# A nanobody against Vibrio CutA

A tryptophan on one strand of CutA, the divalent-cation tolerance protein of Vibrio, marked one end of the site for this nanobody. From there the site ran past neighboring tyrosines and across polar loops to a pair of helices. All structures and outcomes here were computed and may not reflect real binding.

Target sequence: MTETPFCMVLTTINSQEGCQAIVSRLLSAQLVACIQTLPISSHYRWEGEICTDQEILLLMKTQSRHYQAVESAIREVHSYEIPQIIQIPVMDGFQAYLHWVETVTLHPEERG

Starting nanobody, numbered sequentially and not by an antibody scheme: QVQLQESGGGLVQPGGSLRLSCAASGRTFSILADSWFRQAPGKEREFVATARRASGSTFYADSVQGRFTVSRDNAKNTVYLQMNSLKPEDTAVYYCAIVLSRNPFSSEWYWGQGTQVTVSS

Computed backbone of the complex, before any changes:
């Protein structure tokens, strides 16, 4: 199974304060290079009904090898029981930008 | 239904310490996390610290890492924020909050009234 070297990670949350906690946790740990946020309306089914919620979508850019650490870090601070946390591989991109992503996220110190 | 009462704020000199308390009462089951936020004059409310109840995991904002510690006394249903090596930039109203599950994909936040911390010579 061949992974691309870079990925996006997506999560959503229904409070600005919860969003701040996630942003702080991930950038502080150098697990992601960038977090962009967007207000969204979410529509989903639960217990036989269609629920609507106003949320914030967080789009994170990082190296694919950090995905599990990113997921764990989000779960430490996320306010939902079953938060959306998904990885999207980046097939290609502007190389200077991707190089920057590599440069500002954790080094592979575990190899030493 | 859930009431939060903060205490322990005050005036302290740079380098000093304070311990904030947040006592929860009312319906306190199903709490997922306890958090601290602060708001300085003219600024937006900012994250300070959080502790998850199930795992016990804690996390701190960079600006307070190594100086602040969150702890909890389950018998008293009280969460604490120990603040050491205080700086003038820590001056703010500090708010505790708890997070409850609304459904598995959503949450509710309950907030205290805030307690003032002032760090000044």
């Amino acid at each position: 199974m061949t992974e691309t070297p870079f990925c996006m990670v997506l999560t959503t949350i229904n409070s600005q304060e919860g969003c701040q906690a996630i942003v702080s946790r991930l950038l502080s740990a150098q697990l992601v290079a960038c977090i962009q946020t967007l207000p969204i309306s979410s529509h989903y089914r639960w217990e036989g009904e269609i629920c609507t919620d106003q949320e914030i979508l967080l789009l994170m850019k990082t190296q694919s090898r950090h995905y599990q650490a990113v997921e764990s870090a989000i779960r430490e601070v996320h306010s939902y029981e079953i938060p959306q946390i998904i990885q999207i591989p980046v097939m290609d991109g502007f190389q200077a930008y991707l190089h920057w992503v590599e440069t500002v996220t954790l080094h592979p110190e575990e190899r030493g | 239904q859930v009431q939060l009462q903060e205490s322990g704020g005050g005036l302290v000199q740079p380098g000093g310490s304070l311990r904030l308390s947040c006592a929860a009462s009312g319906r306190t089951f199903s709490i997922l996390a306890d958090s601290w936020f602060r708001q300085a004059p003219g600024k937006e409310r900012e994250f300070v610290a959080t502790a998850r109840r199930a795992s016990g995991s804690t996390f701190y904002a960079d600006s307070v890492q190594g100086r602040f510690t969150v702890s909890r006394d389950n018998a008293k249903n009280t969460v604490y924020l120990q603040m050491n090596s205080l700086k003038p930039e820590d001056t703010a109203v500090y708010y505790c909050a708890i997070v409850l599950s609304r459904n598995p994909f959503s949450s509710e936040w309950y907030w205290g009234q805030g307690t003032q911390v002032t760090v000044s010579s």

The nanobody's CDR3 reached the target's Trp46 and adjoining loops, while CDR2 and the framework lay against the helices. Each trial was made from, and compared with, the best design so far, the incumbent.

## CDR3 and the edge of CDR2

The S101F+S107N variant was predicted to be less able to bind CutA. In CDR3, Ser101 had hydrogen-bonded to the target's Glu81, and Ser107 to its Asn14 and Ser79. Phenylalanine has no hydroxyl and asparagine needs more room, but the variant had no reliable pose to show which mattered.

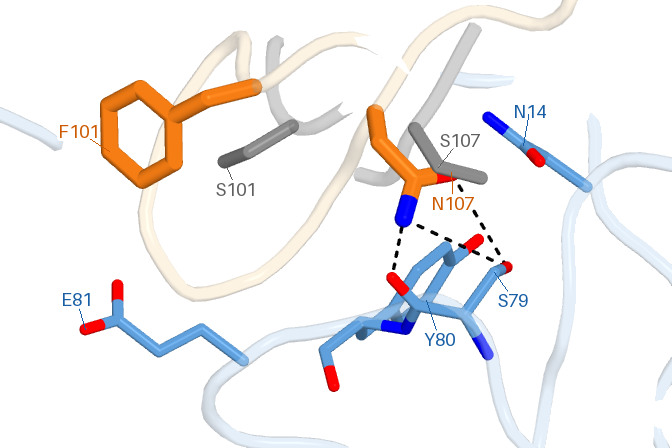
S101F+S107N near the target's Asn14, Ser79 and Glu81, with old side chains gray, new ones orange and target residues blue. Each close-up shows one of several predicted models, with close polar atoms joined by dashes; the text goes by what most predictions agree on, which may be fewer bonds.

The next trial examined N103D+F105W, and modelled binding was diminished. The binder's Asn103 had hydrogen-bonded to CutA's Tyr44, while Phe105 lay against the target's Tyr44, Trp46 and Ile82. A charge or a larger ring may fit poorly there, though the new placement was uncertain.

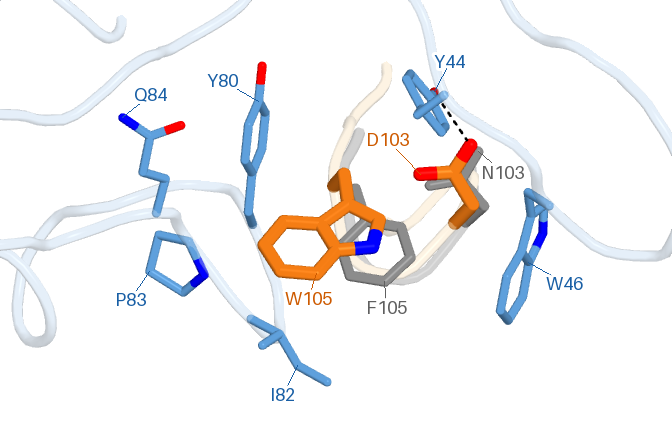
N103D+F105W beside the target's Tyr44, Trp46 and Ile82.

With N103M+F105L applied, predicted binding was sharply reduced, and no convincing pose emerged. Both replacements suit greasy surfaces in general, but together they removed the amide and the ring that had met CutA's Tyr44 and Trp46. Hydrophobicity alone seemed insufficient.

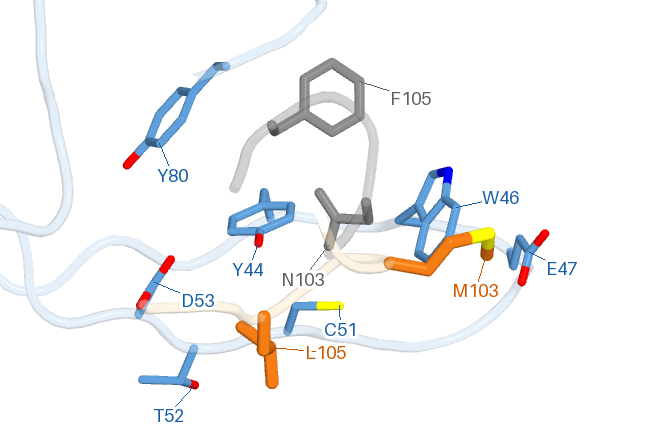
N103M+F105L laid onto the earlier pose, near the target's Tyr44 and Trp46.

The R52Y+S101T variant was expected to bind less well. Arg52 in CDR2 had rested on the target's Glu76 and hydrogen-bonded to its His78 backbone, a job suited to a long, flexible donor. Threonine kept the hydroxyl at binder position 101 but added a branch. Without a dependable pose, neither could be singled out.

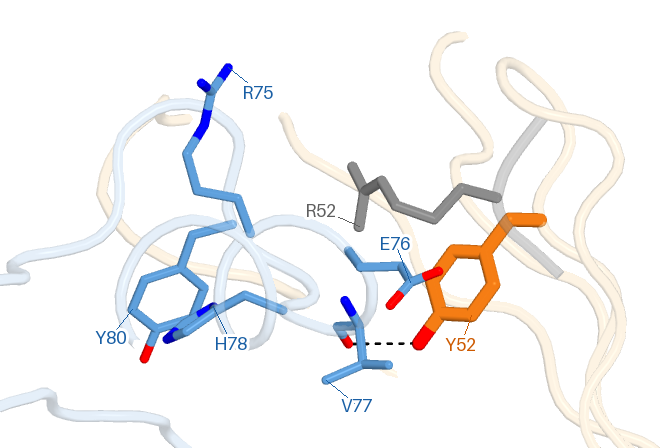
R52Y near the target's Glu76 and His78.

S107L was examined alone, and computed binding fell steeply. The binder's serine had nestled against CutA's Ser79 and Tyr80 while hydrogen-bonding to Asn14 and Ser79. Leucine, bulkier and nonpolar, probably could not occupy that spot, and the model failed to place the variant confidently.

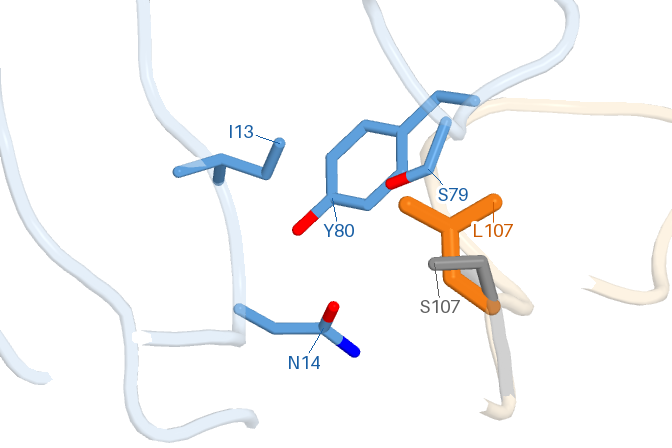
S107L laid onto the earlier pose, near the target's Asn14, Ser79 and Tyr80.

With S107M+W109S, binding was predicted to drop greatly, and the pose was unresolved. Besides replacing the same serine, this removed the binder's Trp109, which had hydrogen-bonded to CutA's Ser15 and covered its Glu17, Gly18 and Ser79. A serine could hardly span that surface.

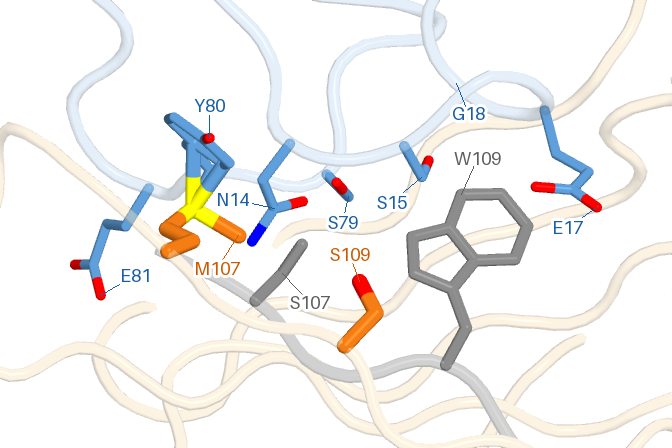
S107M+W109S near the target's Asn14, Ser15, Gly18 and Ser79.

The S107N+W109Q variant came out as a weaker predicted binder. Both amides could in principle hydrogen-bond, but glutamine lacks the flat face that the tryptophan had laid over CutA's Gly18. Shape may have mattered as well as polarity, although no trustworthy pose confirmed it. The starting design remained the incumbent.

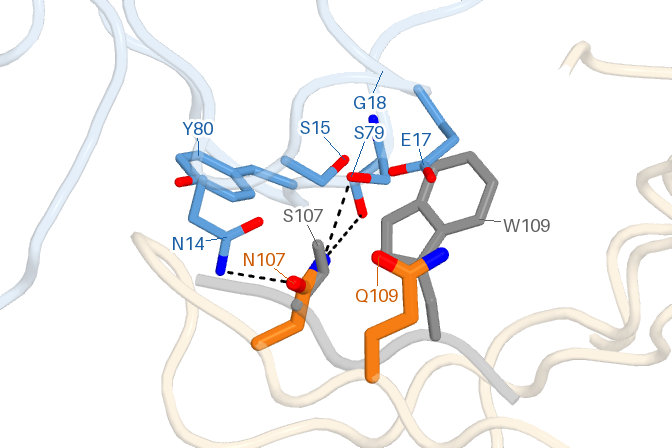
S107N+W109Q near the target's Asn14, Ser15, Gly18 and Ser79.

## The CDR2 flank

S55T+T58A was examined next, and modelled binding was enhanced. Neither CDR2 position touched the target consistently, before or after, so contacts did not explain the gain. An effect on the loop's own conformation was possible. Both substitutions were carried forward in the new incumbent.

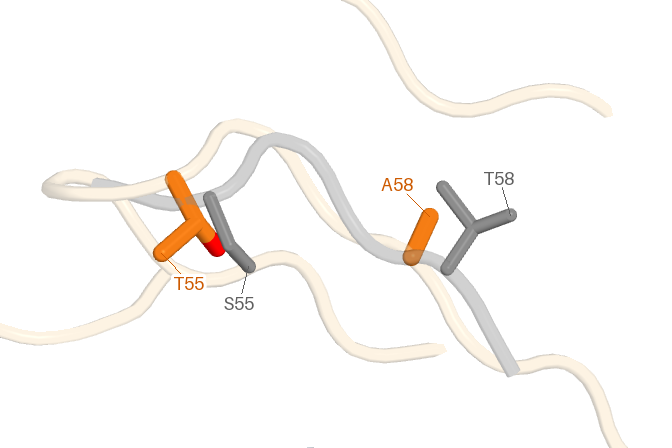
S55T+T58A, with no target residue close enough to be drawn.

## Around the target's Asn14, Asp53 and Ser79

With S106I applied, expected binding was reduced. Ser106 in CDR3 had hydrogen-bonded to CutA's Asn14 and Asp53. Isoleucine lay against both and also reached the target's Tyr44 and Glu55, but made no hydrogen bonds. Extra packing in such polar, acidic surroundings apparently did not repay the lost hydroxyl.

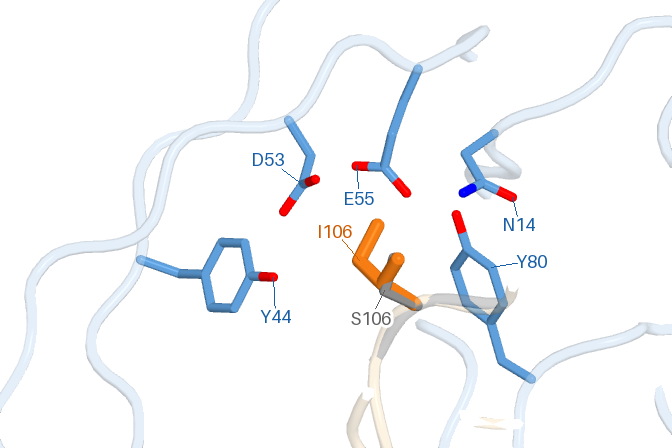
S106I among the target's Asn14, Tyr44, Asp53 and Glu55.

The P104R+S106Y variant was predicted to be far less able to bind, with no credible pose. The binder's Pro104 had leaned on CutA's Trp46 and Ile82 and made backbone hydrogen bonds with Glu81 and Ile82. Its ring may have held CDR3 in shape for that pairing, though the bulky tyrosine at position 106 could also have been responsible.

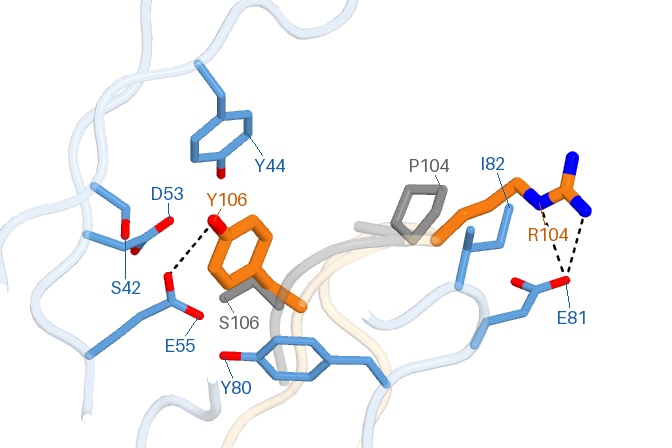
P104R+S106Y near the target's Tyr44, Asp53, Glu81 and Ile82.

S107M was then examined by itself, and computed binding was greatly diminished. The pose was again uncertain. Methionine is flexible, yet it seemed no better suited than leucine to the serine's place between CutA's Asn14 and Ser79.

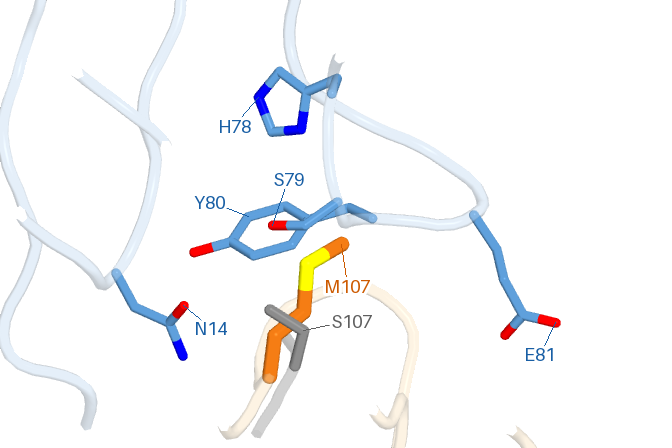
S107M laid onto the earlier pose, near the target's Asn14, Ser79 and Tyr80.

With P104N+S107Y, predicted binding fell heavily and the binder could not be placed reliably. Asparagine gave up the proline's rigidity beside CutA's Ile82. Tyrosine kept a hydroxyl, but carried it much farther out than the serine that had reached the target's Asn14. Either could have unsettled CDR3.

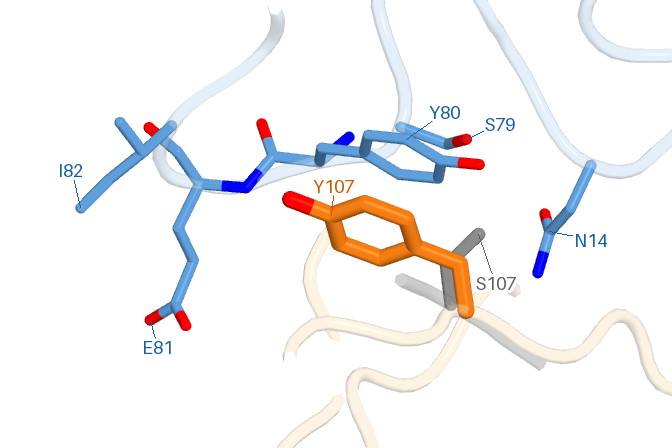
S107Y laid onto the earlier pose, near the target's Asn14, Ser79 and Tyr80.

The R52S+S107T variant was expected to bind much more weakly. In this incumbent, Arg52 hydrogen-bonded to the backbone of CutA's Arg75 and His78, probably beyond a serine's reach. Threonine meanwhile added a methyl group beside the target's Ser79. No firm pose separated the effects.

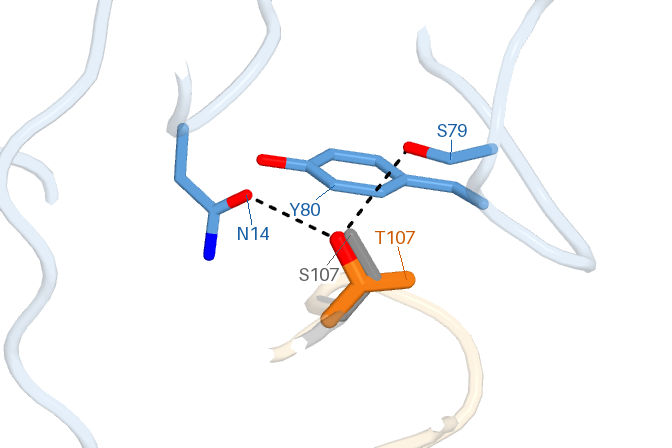
S107T beside the target's Asn14, Ser79 and Tyr80.

The following trial examined R102W, which markedly weakened modelled binding. Arg102 in CDR3 had formed a salt bridge with CutA's Asp53 in the incumbent. Tryptophan removed that charge and added rigid bulk, either of which might explain the lack of a settled pose. None of these CDR3 trials displaced the incumbent.

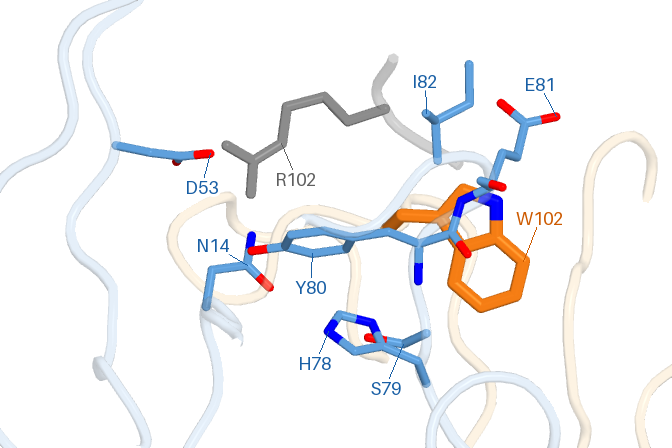
R102W laid onto the earlier pose, near the target's Asn14, Asp53 and Tyr80.

## The Glu76 helix and the aromatic patch

With S57R+L100Q applied, predicted binding was enhanced. Ser57 in CDR2 had made no lasting contact, whereas arginine reached a salt bridge with CutA's Glu76. Position 100 in CDR3 had no steady partner as either residue. Elsewhere, the binder's Leu32 gained packing against the target's Tyr80, and Phe47 against its Ser24. The salt bridge was a plausible cause but was never isolated, and both substitutions joined the incumbent.

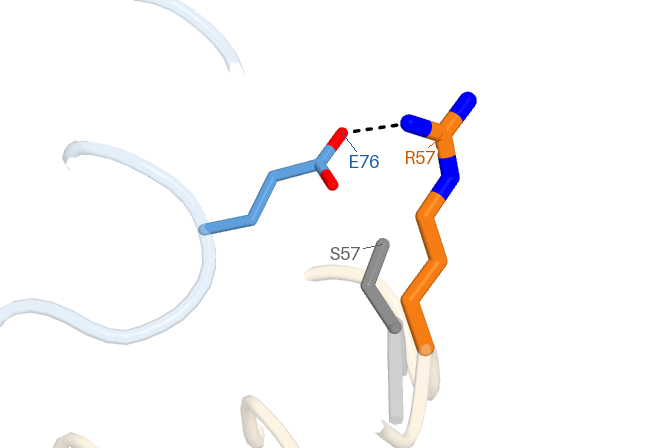
S57R beside the target's Glu76.

The N103T+F105Q variant was computed to be less able to bind. Threonine preserved the hydrogen bond to CutA's Tyr44 and the contact with Trp46. Glutamine left the phenylalanine's aromatic partners, touching the target's Tyr80 and hydrogen-bonding to the Ile82 backbone instead. The binder's Ser106 also lost its bond to Asn14. Losing the ring seemed the likelier cost, though neither substitution was tested alone.

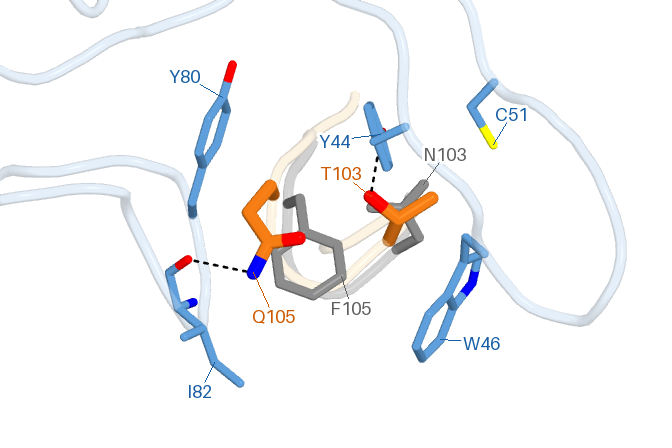
N103T+F105Q among the target's Tyr44, Trp46, Tyr80 and Ile82.

R52Y+F59I was examined, and expected binding was strongly diminished, with no dependable pose. In CDR2, Arg52 had bonded to the backbone of CutA's Arg75 and His78, and Phe59 had covered its Arg25, Glu76 and Val77. The pair probably sacrificed both that backbone grip and a broad packing surface.

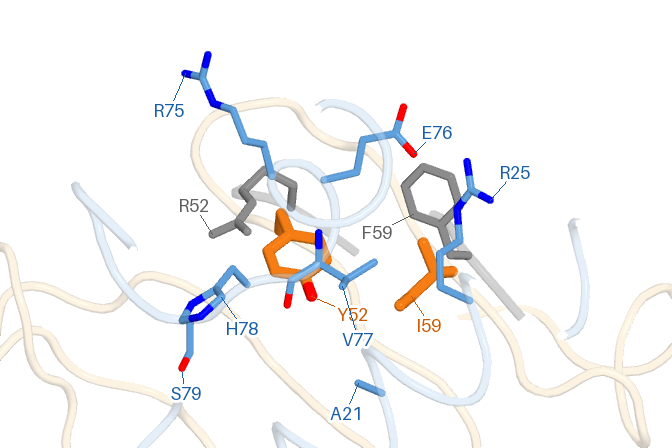
R52Y+F59I near the target's Arg25, Arg75, Val77 and His78.

## The Ser79 to Glu81 loop

With S107T alone, predicted binding was sharply reduced and the pose became doubtful. The incumbent's serine bonded to CutA's Asn14 and to both the side chain and backbone of Ser79. Threonine retains the hydroxyl, so the result suggested too little room for even an added methyl, consistent with every larger residue tried here.

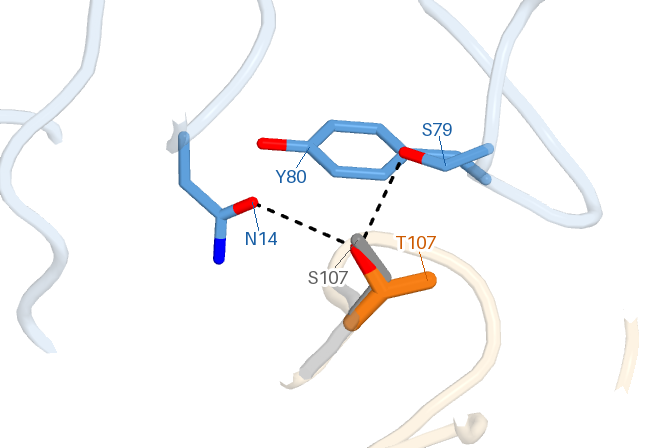
S107T next to the target's Asn14, Ser79 and Tyr80.

The L32M variant was predicted to be better able to bind. Leu32 in CDR1 had touched CutA's Tyr80 and Glu81, while methionine touched only Glu81. The binder's Ser101 exchanged its packing on Glu81 for a hydrogen bond to that residue's backbone. The unbranched methionine may have let the loops settle more comfortably, and it was kept.

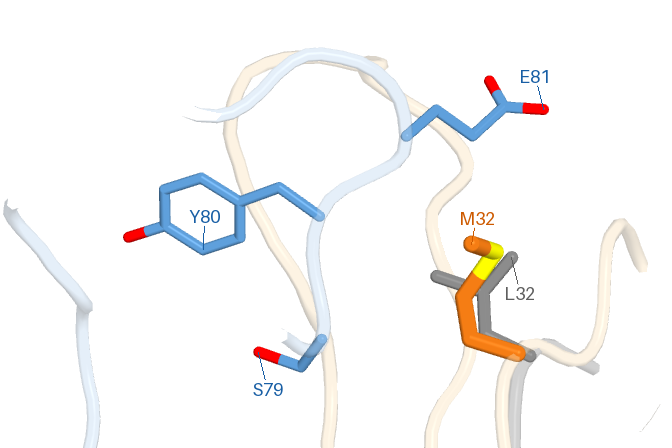
L32M beside the target's Ser79, Tyr80 and Glu81.

## What CutA asks of a binder

The best design carried L32M+S55T+S57R+T58A+L100Q. It was predicted to bind far better than the starting nanobody, with moderate confidence in the modelled interface.

Final sequence: QVQLQESGGGLVQPGGSLRLSCAASGRTFSIMADSWFRQAPGKEREFVATARRATGRAFYADSVQGRFTVSRDNAKNTVYLQMNSLKPEDTAVYYCAIVQSRNPFSSEWYWGQGTQVTVSS

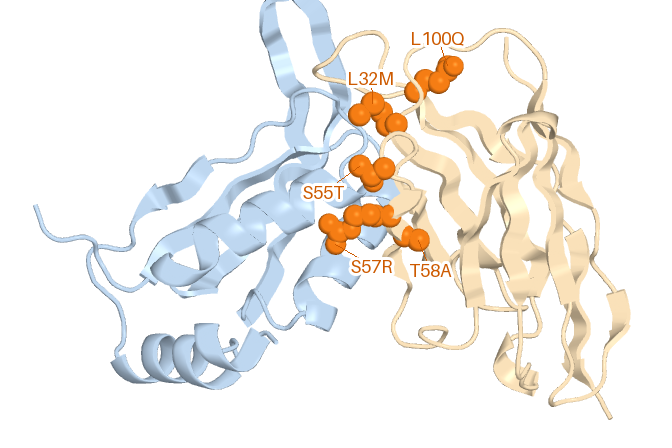
The final complex, with the target pale blue, the binder pale orange and side chains that differ from the start as orange spheres.

The predictions favored preserving the CDR3 contacts, above all a serine at binder position 107 against CutA's Asn14 and Ser79, and a small polar residue at 106. Arg102 was also preferred to tryptophan, although its salt bridge was not seen in the final model. Paired trials gave less direct support for the binder's Ser101, a neutral hydrogen-bonding residue at 103, Pro104 and Phe105 against the target's Trp46 and Ile82, and Trp109 over its Gly18.

Along the helices, the favored design offered Arg52 to the target's backbone, Arg57 to its Glu76 and Phe59 to its Val77. The framework's Phe37, Arg45, Phe47 and Trp111 met the helix bearing CutA's Glu17 and Gln20, but were never varied.

The modelled gains came from the margins, including a flexible methionine at binder position 32. The predictions argued against enlarging Ser107, putting hydrophobic bulk beside CutA's Asp53, and stripping the aromatic rings from the interface.